# Reshaping a minibinder against a YigZ family protein

The surface our binder covered was a patchwork: the edge of a strand, a loop, and helical faces where greasy side chains sat beside charged ones. It belonged to a YigZ family protein from Lactobacillaceae, and the binder was a helical miniprotein of 69 residues.

Target sequence: MQTHYIALAQNGTHELIIKKSRFICYLQRLQTEAEAVAVIDQIKKSERKANHHCHAYLLGDDDAIQHASDDGEPSGTAGVPMLDVLKRQHLHNTIAVTTRYFGGIKLGAGGLIRAYTNSVAQGITALGLVQGELRQELTISLDYAQQGRFEYFLQQQNLTIVTTDYGVKINLTILVPEADLTATQQKIIDFLAGQTQLKPGQQRYLETPYTPGTSD

Starting binder: MKKSLEEQAREIVKYRKKLYKNVDISPKDLFDFFKYILKELFPELPKEIIIKVLKEQYTKEELEEIFSQ

The two are predicted to dock like this:
């Protein structure tokens, strides 16, 4: 099971204008190749007067499916540059479609590579990224009198509450990194002076904002 | 000892090409992309040297496909 991934925070478009040409990049998370085909077809229909609808997509945790198309641009100037951005950003299960309206000024091969590269890169920046990390659910029982103090404690530990259930006792469910589970349980037992029941649940991904750091 | 520009270009192509293992894209598209990248990064290298460096990273079968157009 994959423990960490990077993904788009949201789907959307971004427009870049270079020498009067418009480059409109649509970025979306993917689950299937059928979705990729549908996205490409829809954009070709909605932007039918555009000169080019170049695309790149990655699908599968190991990028088992990788596609790129120049859609009439010179060989190696559009689809591959777009795919290169997705791969270098580790942006799996994602499609980019850049629609170009020619503005009358030729850019040359280098200019096209930079334009298509930037259309995807700036689109990613505008839409934002999240990182997904595998977490263990942990349900904690406590008395109502302890709620405020305990929730503050969880905040100070950077532990996210995903569910609060009110019954005879309060049941809080938090997400804990698996490597920290034992230590976190002990801290909670200590804080509540042993007056708690802890119940591990299912694993799920927690998505949090991701800012690309310096990479090699 | 300082690496030559040719050797630096060779290392860049080798590293980047590994990122495209098992892709469903035209070998020519990928080759031409790397050619443009090397031209931009190493403007002092003759075109013939850039092409030589690139060819070293491809099989004969791939090269036949790339240059058969």
């Amino acid at each position: 099971m994959q423990t960490h991934y990077i993904a788009l925070a949201q789907n959307g478009t971004h427009e870049l204008i270079i020498k009067k040409s418009r480059f409109i990049c649509y970025l979306q998370r993917l689950q299937t190749e059928a979705e990729a085909v549908a996205v490409i077809d829809q954009i070709k229909k909605s932007e039918r007067k555009a000169n080019h609808h170049c695309h790149a997509y990655l699908l599968g945790d190991d990028d088992a499916i990788q596609h790129a198309s120049d859609d009439g641009e010179p060989s190696g100037t559009a689809g591959v540059p777009m795919l290169d951005v997705l791969k270098r950003q580790h942006l799996h299960n994602t499609i980019a479609v850049t629609t170009r309206y020619f503005g009358g000024i030729k850019l040359g091969a280098g200019g096209l590579i930079r334009a298509y590269t930037n259309s995807v890169a700036q689109g990613i920046t505008a839409l934002g990224l999240v990182q997904g990390e595998l977490r263990q659910e942990l349900t904690i029982s406590l008395d109502y009198a302890q709620q405020g103090r305990f929730e503050y404690f969880l905040q100070q530990q950077n532990l996210t509450i995903v569910t609060t259930d009110y019954g005879v006792k309060i049941n809080l469910t938090i997400l804990v990194p698996e490597a920290d589970l034992t230590a976190t349980q002990q801290k909670i037992i200590d804080f509540l002076a042993g007056q708690t029941q802890l119940k591990p649940g299912q694993q799920r991904y927690l998505e949090t904002p991701y800012t690309p750091g310096t990479s090699d | 000892m300082k690496k030559s520009l040719e050797e630096q270009a060779r290392e860049i192509v080798k590293y980047r090409k590994k990122l495209y293992k098992n892709v469903d894209i035209s070998p020519k598209d990928l080759f031409d992309f790397f050619k443009y990248i090397l031209k931009e990064l190493f403007p002092e290298l003759p075109k013939e040297i850039i092409i030589k460096v690139l060819k070293e990273q491809y099989t004969k079968e791939e090269l036949e496909e790339i240059f058969s157009q």

Every structure and outcome here came from computational prediction, and none was confirmed by experiment.

Let's get our bearings on the target. The strand carried Q66, H67 and A68, and the loop D70, S75 and G76. One helix presented V80, P81, L83, D84, K87 and R88, and another G110, I113 and R114. The binder met them with its first two helices and the loop between. Each mutant was built on the best design so far, which I'll call the reference.

## Y20M/K21A

Honestly, Y20M/K21A looked like a step backward in predicted binding. The binder's Y20, on helix 1, had rested against target L83 and K87 and hydrogen-bonded to D84, while its K21 only grazed Q66. The mutant could not be placed reliably. Losing the ring was the likelier cause, though the changes came together.

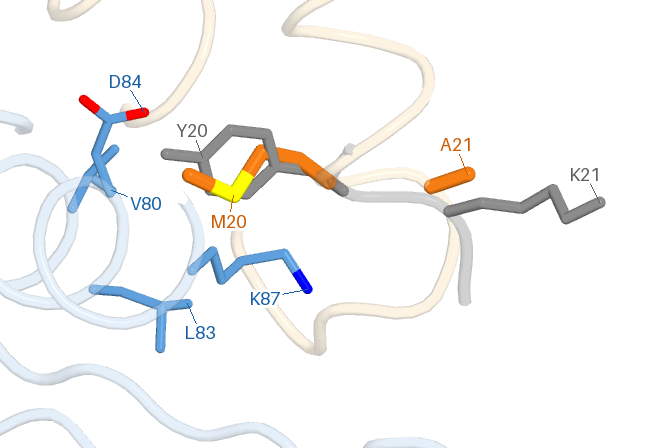
Y20M/K21A near target V80, L83, D84 and K87, with old side chains gray, new ones orange and target residues blue. Each close-up shows one of several predicted models, with close polar atoms joined by dashes; the text goes by what most predictions agree on, which may be fewer bonds.

## I25E/F33Y/Y36V

Against the reference, I25E/F33Y/Y36V likely lost on predicted binding. The binder's loop residue I25 had touched target A68 and L83. On helix 2, F33 had covered target G76, V80, P81 and D84, and Y36 had covered T77, A109 and I113. No trustworthy complex emerged. A charge in a greasy spot, or a valine too short to reach, could have been responsible.

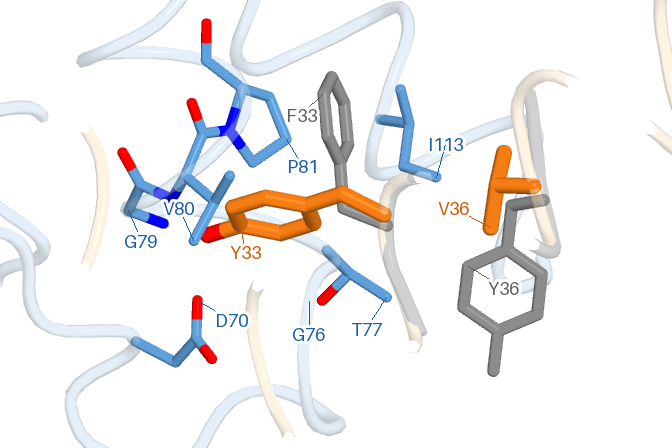
F33Y and Y36V overlaid on the reference pose, near target G76, T77, V80, P81 and I113.

## Y20I/D24Q

The change was Y20I/D24Q, and the predicted hold on the target was looser. Binder D24 had paired backbone to backbone with target Q66, and had touched and hydrogen-bonded to H67. Here we altered both that loop anchor and the ring at 20. The placement became uncertain, and either change might have done it.

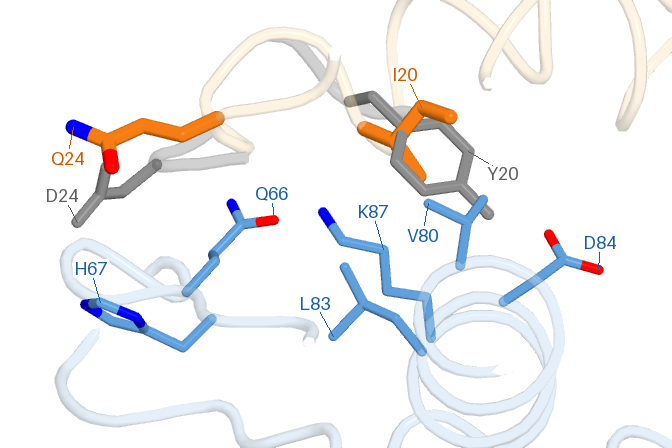
Y20I/D24Q near target Q66, H67, L83, D84 and K87.

## F33Y/Y36F

Applied to the reference, F33Y/Y36F was predicted to be binding-neutral. The binder's new Y33 kept G76, V80 and P81, reached I113 and hydrogen-bonded to target D84. Binder F36 kept the tyrosine's contacts, suggesting that the ring did the work there. The extra bond brought no clear net gain, and we kept the starting design.

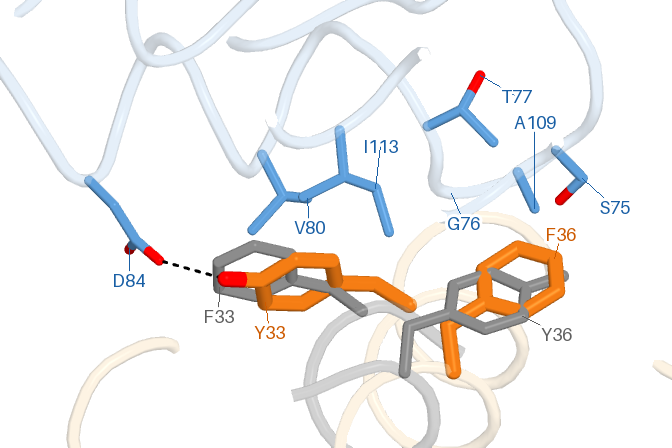
F33Y/Y36F near target G76, T77, V80, D84, A109 and I113.

## L19W/I25L

Honestly, L19W/I25L looked like a wash in the prediction. At binder position 19, on helix 1, tryptophan preserved the backbone hydrogen bond to target K87 and leaned on K87 and R88. Binder L25 stayed on A68 but traded L83 for V80. Added bulk and reshuffled greasy contacts apparently bought little, so neither change stayed.

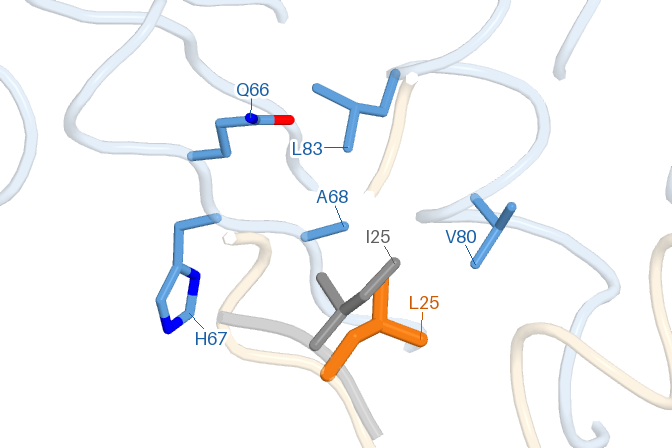
I25L near target A68, V80 and L83.

## D24Y/D29M/E40Y

Against the reference, D24Y/D29M/E40Y was predicted to bind less well. Three binder acids went at once: the D24 anchor; D29 on helix 2, which had hydrogen-bonded to target S75 but sat near the like-charged D70; and E40, which had formed a salt bridge with target R114. With no dependable model of the complex, we couldn't apportion the blame.

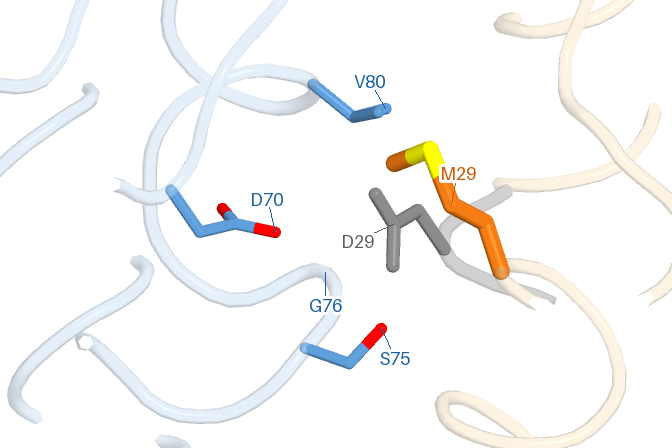
D29M near target D70, S75, G76 and V80.

## Y20E/D29H

With Y20E/D29H, the computed grip was looser. Glutamate replaced the binder ring that had lain on target L83, putting an acid near D84, a plausible source of repulsion. Histidine removed the binder's negative charge near target D70, but added bulk. Again the placement was unreliable, so these remained inferences.

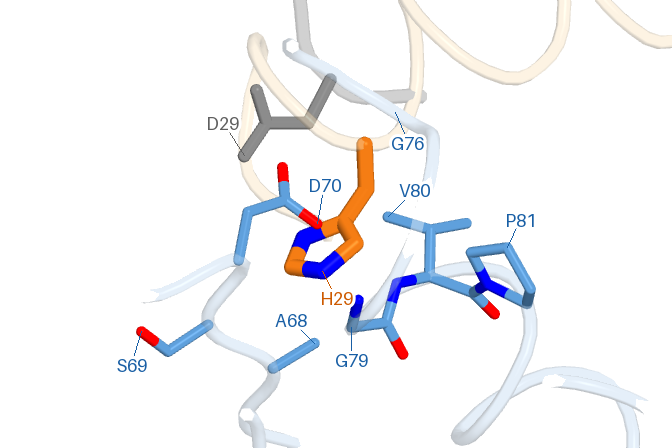
D29H overlaid on the reference pose, near target A68, D70, G76 and V80.

## L19I/K21R/D32N

Applied to the reference, L19I/K21R/D32N made no real difference to predicted binding. Binder I19 kept the backbone bond to target K87, and R21 found no lasting partner. On helix 2, N32 touched and hydrogen-bonded to target S75 just as aspartate had, so that contact seemed not to need a charge. The reference stood.

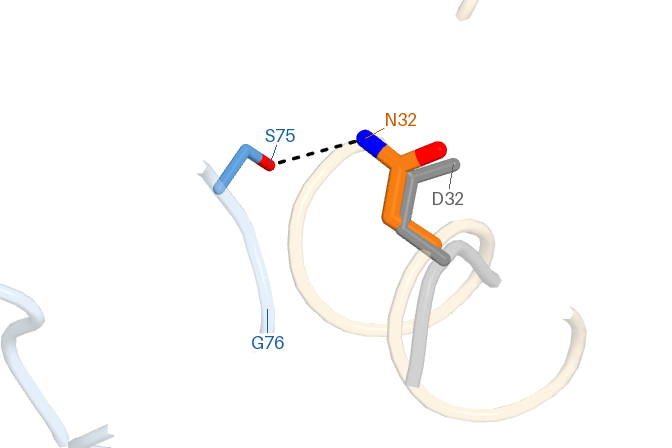
D32N beside target S75 and G76.

## Y20F/D29S

Honestly, Y20F/D29S looked like a large improvement in predicted binding. Binder F20 gave up the hydrogen bond to target D84, but its ring now lay across V80, L83, D84 and K87, and binder V23 reached L83 too. At 29, serine hydrogen-bonded to target D70, where aspartate had set like charges together. Better ring contact and relief of repulsion could both have contributed. This became the reference.

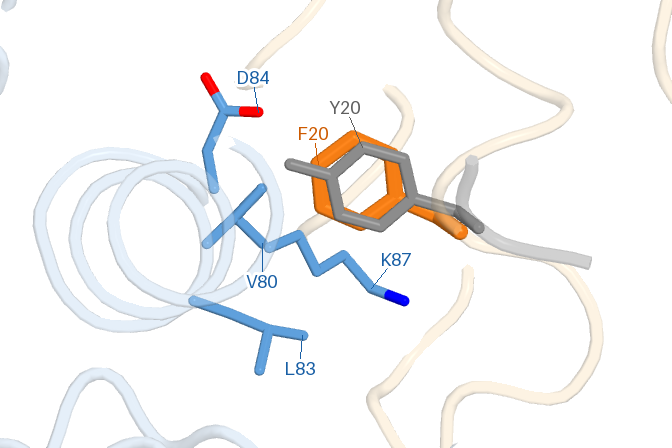
Y20F near target V80, L83, D84 and K87.

## F20L/K21Q

Against this new reference, F20L/K21Q likely lost on modelled binding. Of the patch that binder F20 had covered, leucine reached only target K87. Binder Q21 also lacked the backbone hydrogen bond that K21 had by then formed with target Q66. Leucine is greasy too, so the lost coverage suggested that size and shape mattered at 20.

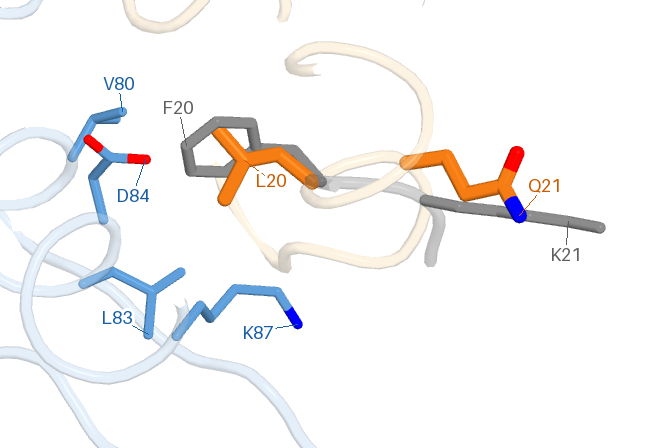
F20L/K21Q near target V80, L83, D84 and K87.

## R16Y/F33Y

Next came R16Y/F33Y, and the modelled hold was tighter. On helix 1, binder R16 had formed a salt bridge with target D84, but close to the positive R88. Tyrosine gave up the bridge, removed that repulsion and hydrogen-bonded to R88. Meanwhile binder Y33 kept its packing and supplied a hydrogen bond to D84.

Remember that F33Y had been part of a tie earlier, so its value may have depended on its company. We carried both changes forward.

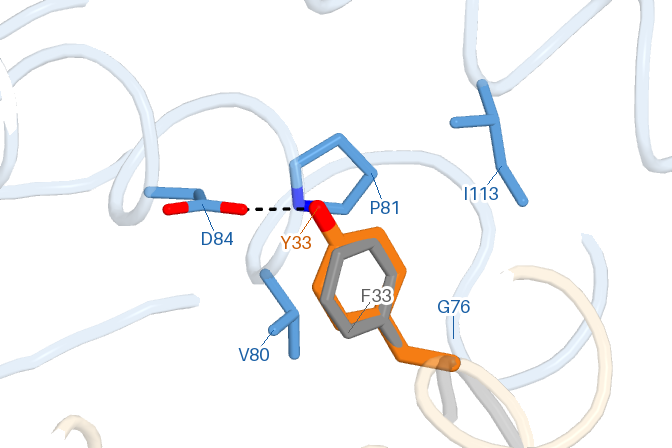
F33Y near target G76, V80, P81, D84 and I113.

## L19K/I25S/D32N

Applied to the reference, L19K/I25S/D32N favored binding in the prediction. Binder K19 kept its contacts with target K87 and added a salt bridge to D84, which leucine could not offer. Binder S25 let go of V80 but hydrogen-bonded to the backbone of A68, and N32 bonded to the backbone of S75.

Elsewhere, binder S29 gained a bond to the G76 backbone and Y36 shifted from A109 to G110, while Y16 lost R88 and Y33 lost G76. The new polar pairings plausibly outweighed the losses, and all three changes entered the reference.

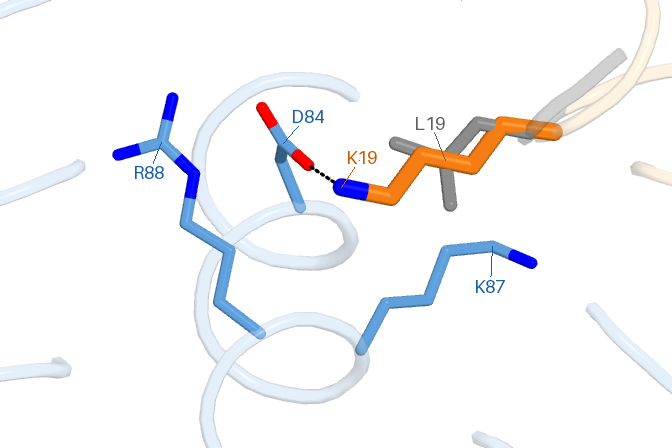
L19K near target D84, K87 and R88.

## F20M/Y33N

Honestly, F20M/Y33N looked like a big step backward in predicted binding. The binder settled into a different pose. Its M20 left the V80 and L83 patch for target A109 and I113, while N33 touched G110 and hydrogen-bonded to R114. That suggested the two rings had together been holding the binder in register.

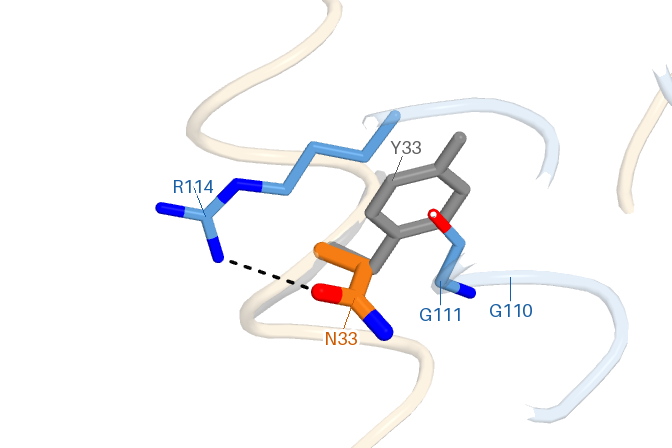
Y33N near target G110, G111 and R114, with the reference binder overlaid on the mutant's pose.

## F20W/S29G/Y33F

Against the reference, F20W/S29G/Y33F likely lost by a wide margin on computed binding. Binder W20 touched the same target residues as phenylalanine, but its neighbor K19 lost both D84 and K87, perhaps displaced by the larger ring. Binder G29 had no hydroxyl and lost the bonds to D70 and G76, and F33 lost I113 and the bond to D84. A new bond from binder Y36 to target R114 evidently didn't compensate.

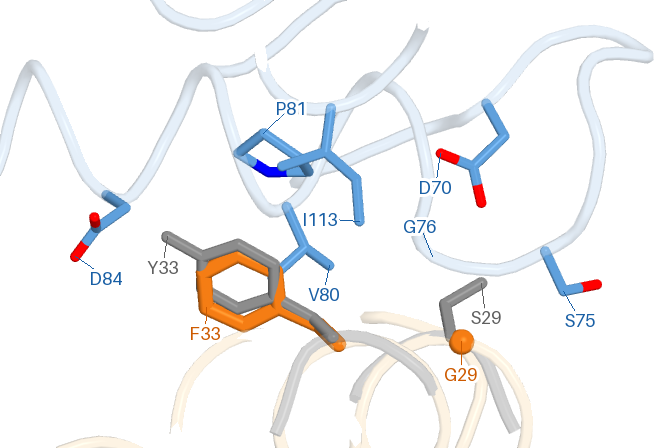
Y33F and S29G near target D70, G76, V80, D84 and I113.

## Y33F/I66V

The change was Y33F/I66V, and the expected hold was looser. Binder position 66, on helix 4, made no lasting target contact with either side chain, so this came close to testing the hydroxyl at 33. Binder F33 still covered target V80, P81 and D84, but lost I113 and the D84 hydrogen bond, and S29 lost its bond to G76. That pointed to the tyrosine, though an effect of V66 on the fold remained possible.

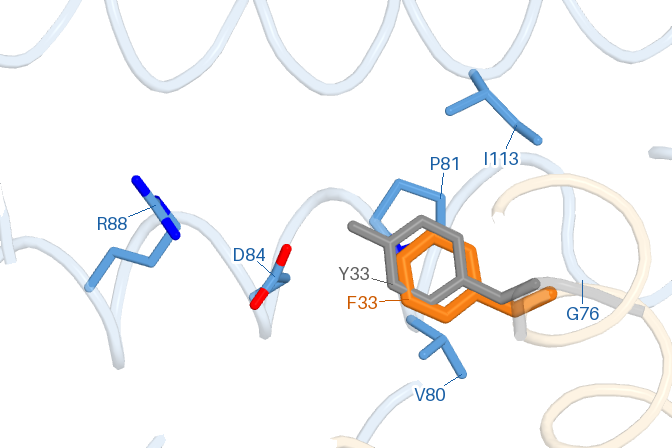
Y33F near target G76, V80, P81, D84 and I113.

## K19W/N32V/Y36L

Applied to the reference, K19W/N32V/Y36L strongly disfavored predicted binding. Binder W19 gave up the D84 salt bridge and spread over target L83, D84 and K87, the very residues that F20 lost. Tryptophan had been tolerated beside Y20, but here it seemed to compete with its neighbor. Binder V32 lost the hydrogen bond to S75, and L36 kept only I113. Fresh bonds from binder Y16 to D84 and R88 didn't rescue it.

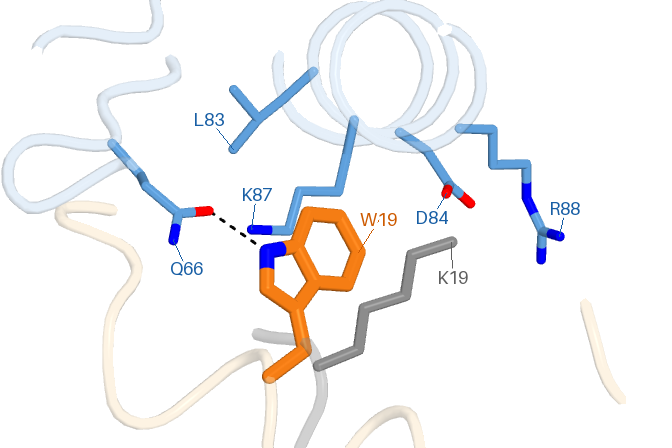
K19W near target Q66, L83, D84, K87 and R88.

## What this target wanted from a binder

The best design was the reference reached with L19K/I25S/D32N. It differed from the start by R16Y/L19K/Y20F/I25S/D29S/D32N/F33Y, had a confidently modelled interface, and was predicted to bind far better.

Final binder: MKKSLEEQAREIVKYYKKKFKNVDSSPKSLFNYFKYILKELFPELPKEIIIKVLKEQYTKEELEEIFSQ

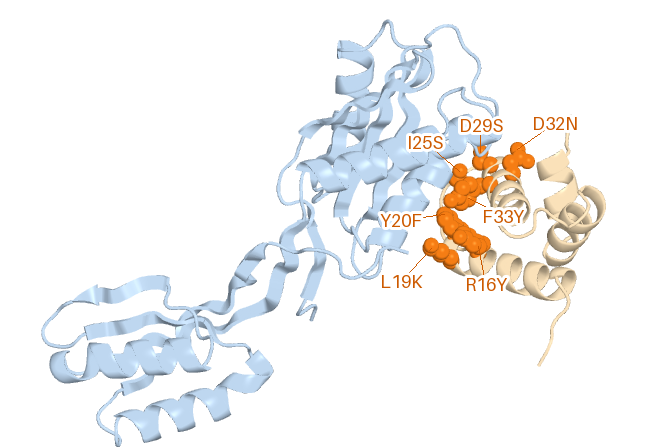
The whole final complex, with the target pale blue, the binder pale orange and side chains that differ from the start as orange spheres.

So what should you take home? The predictions favored aromatic rings on the target's helices: phenylalanine at binder position 20 over V80 and L83, tyrosine at 33 over V80 and P81 with its hydroxyl on D84, and a ring at 36 against I113. Lysine at 19 gave D84 a charged partner. Tyrosine at 16 stayed, but had no lasting contact in the end.

Along the target's strand and loop, they favored compact polar side chains: binder D24 at Q66 and H67, S25 at the A68 backbone, S29 at D70 and G76, and N32 at S75.

They disfavored designs that put like charges together, replaced the rings with non-aromatic side chains, disturbed D24, or crowded positions 19 and 20 with tryptophan once phenylalanine had been adopted at 20. Because every mutant carried several changes, these preferences were best supported in combination.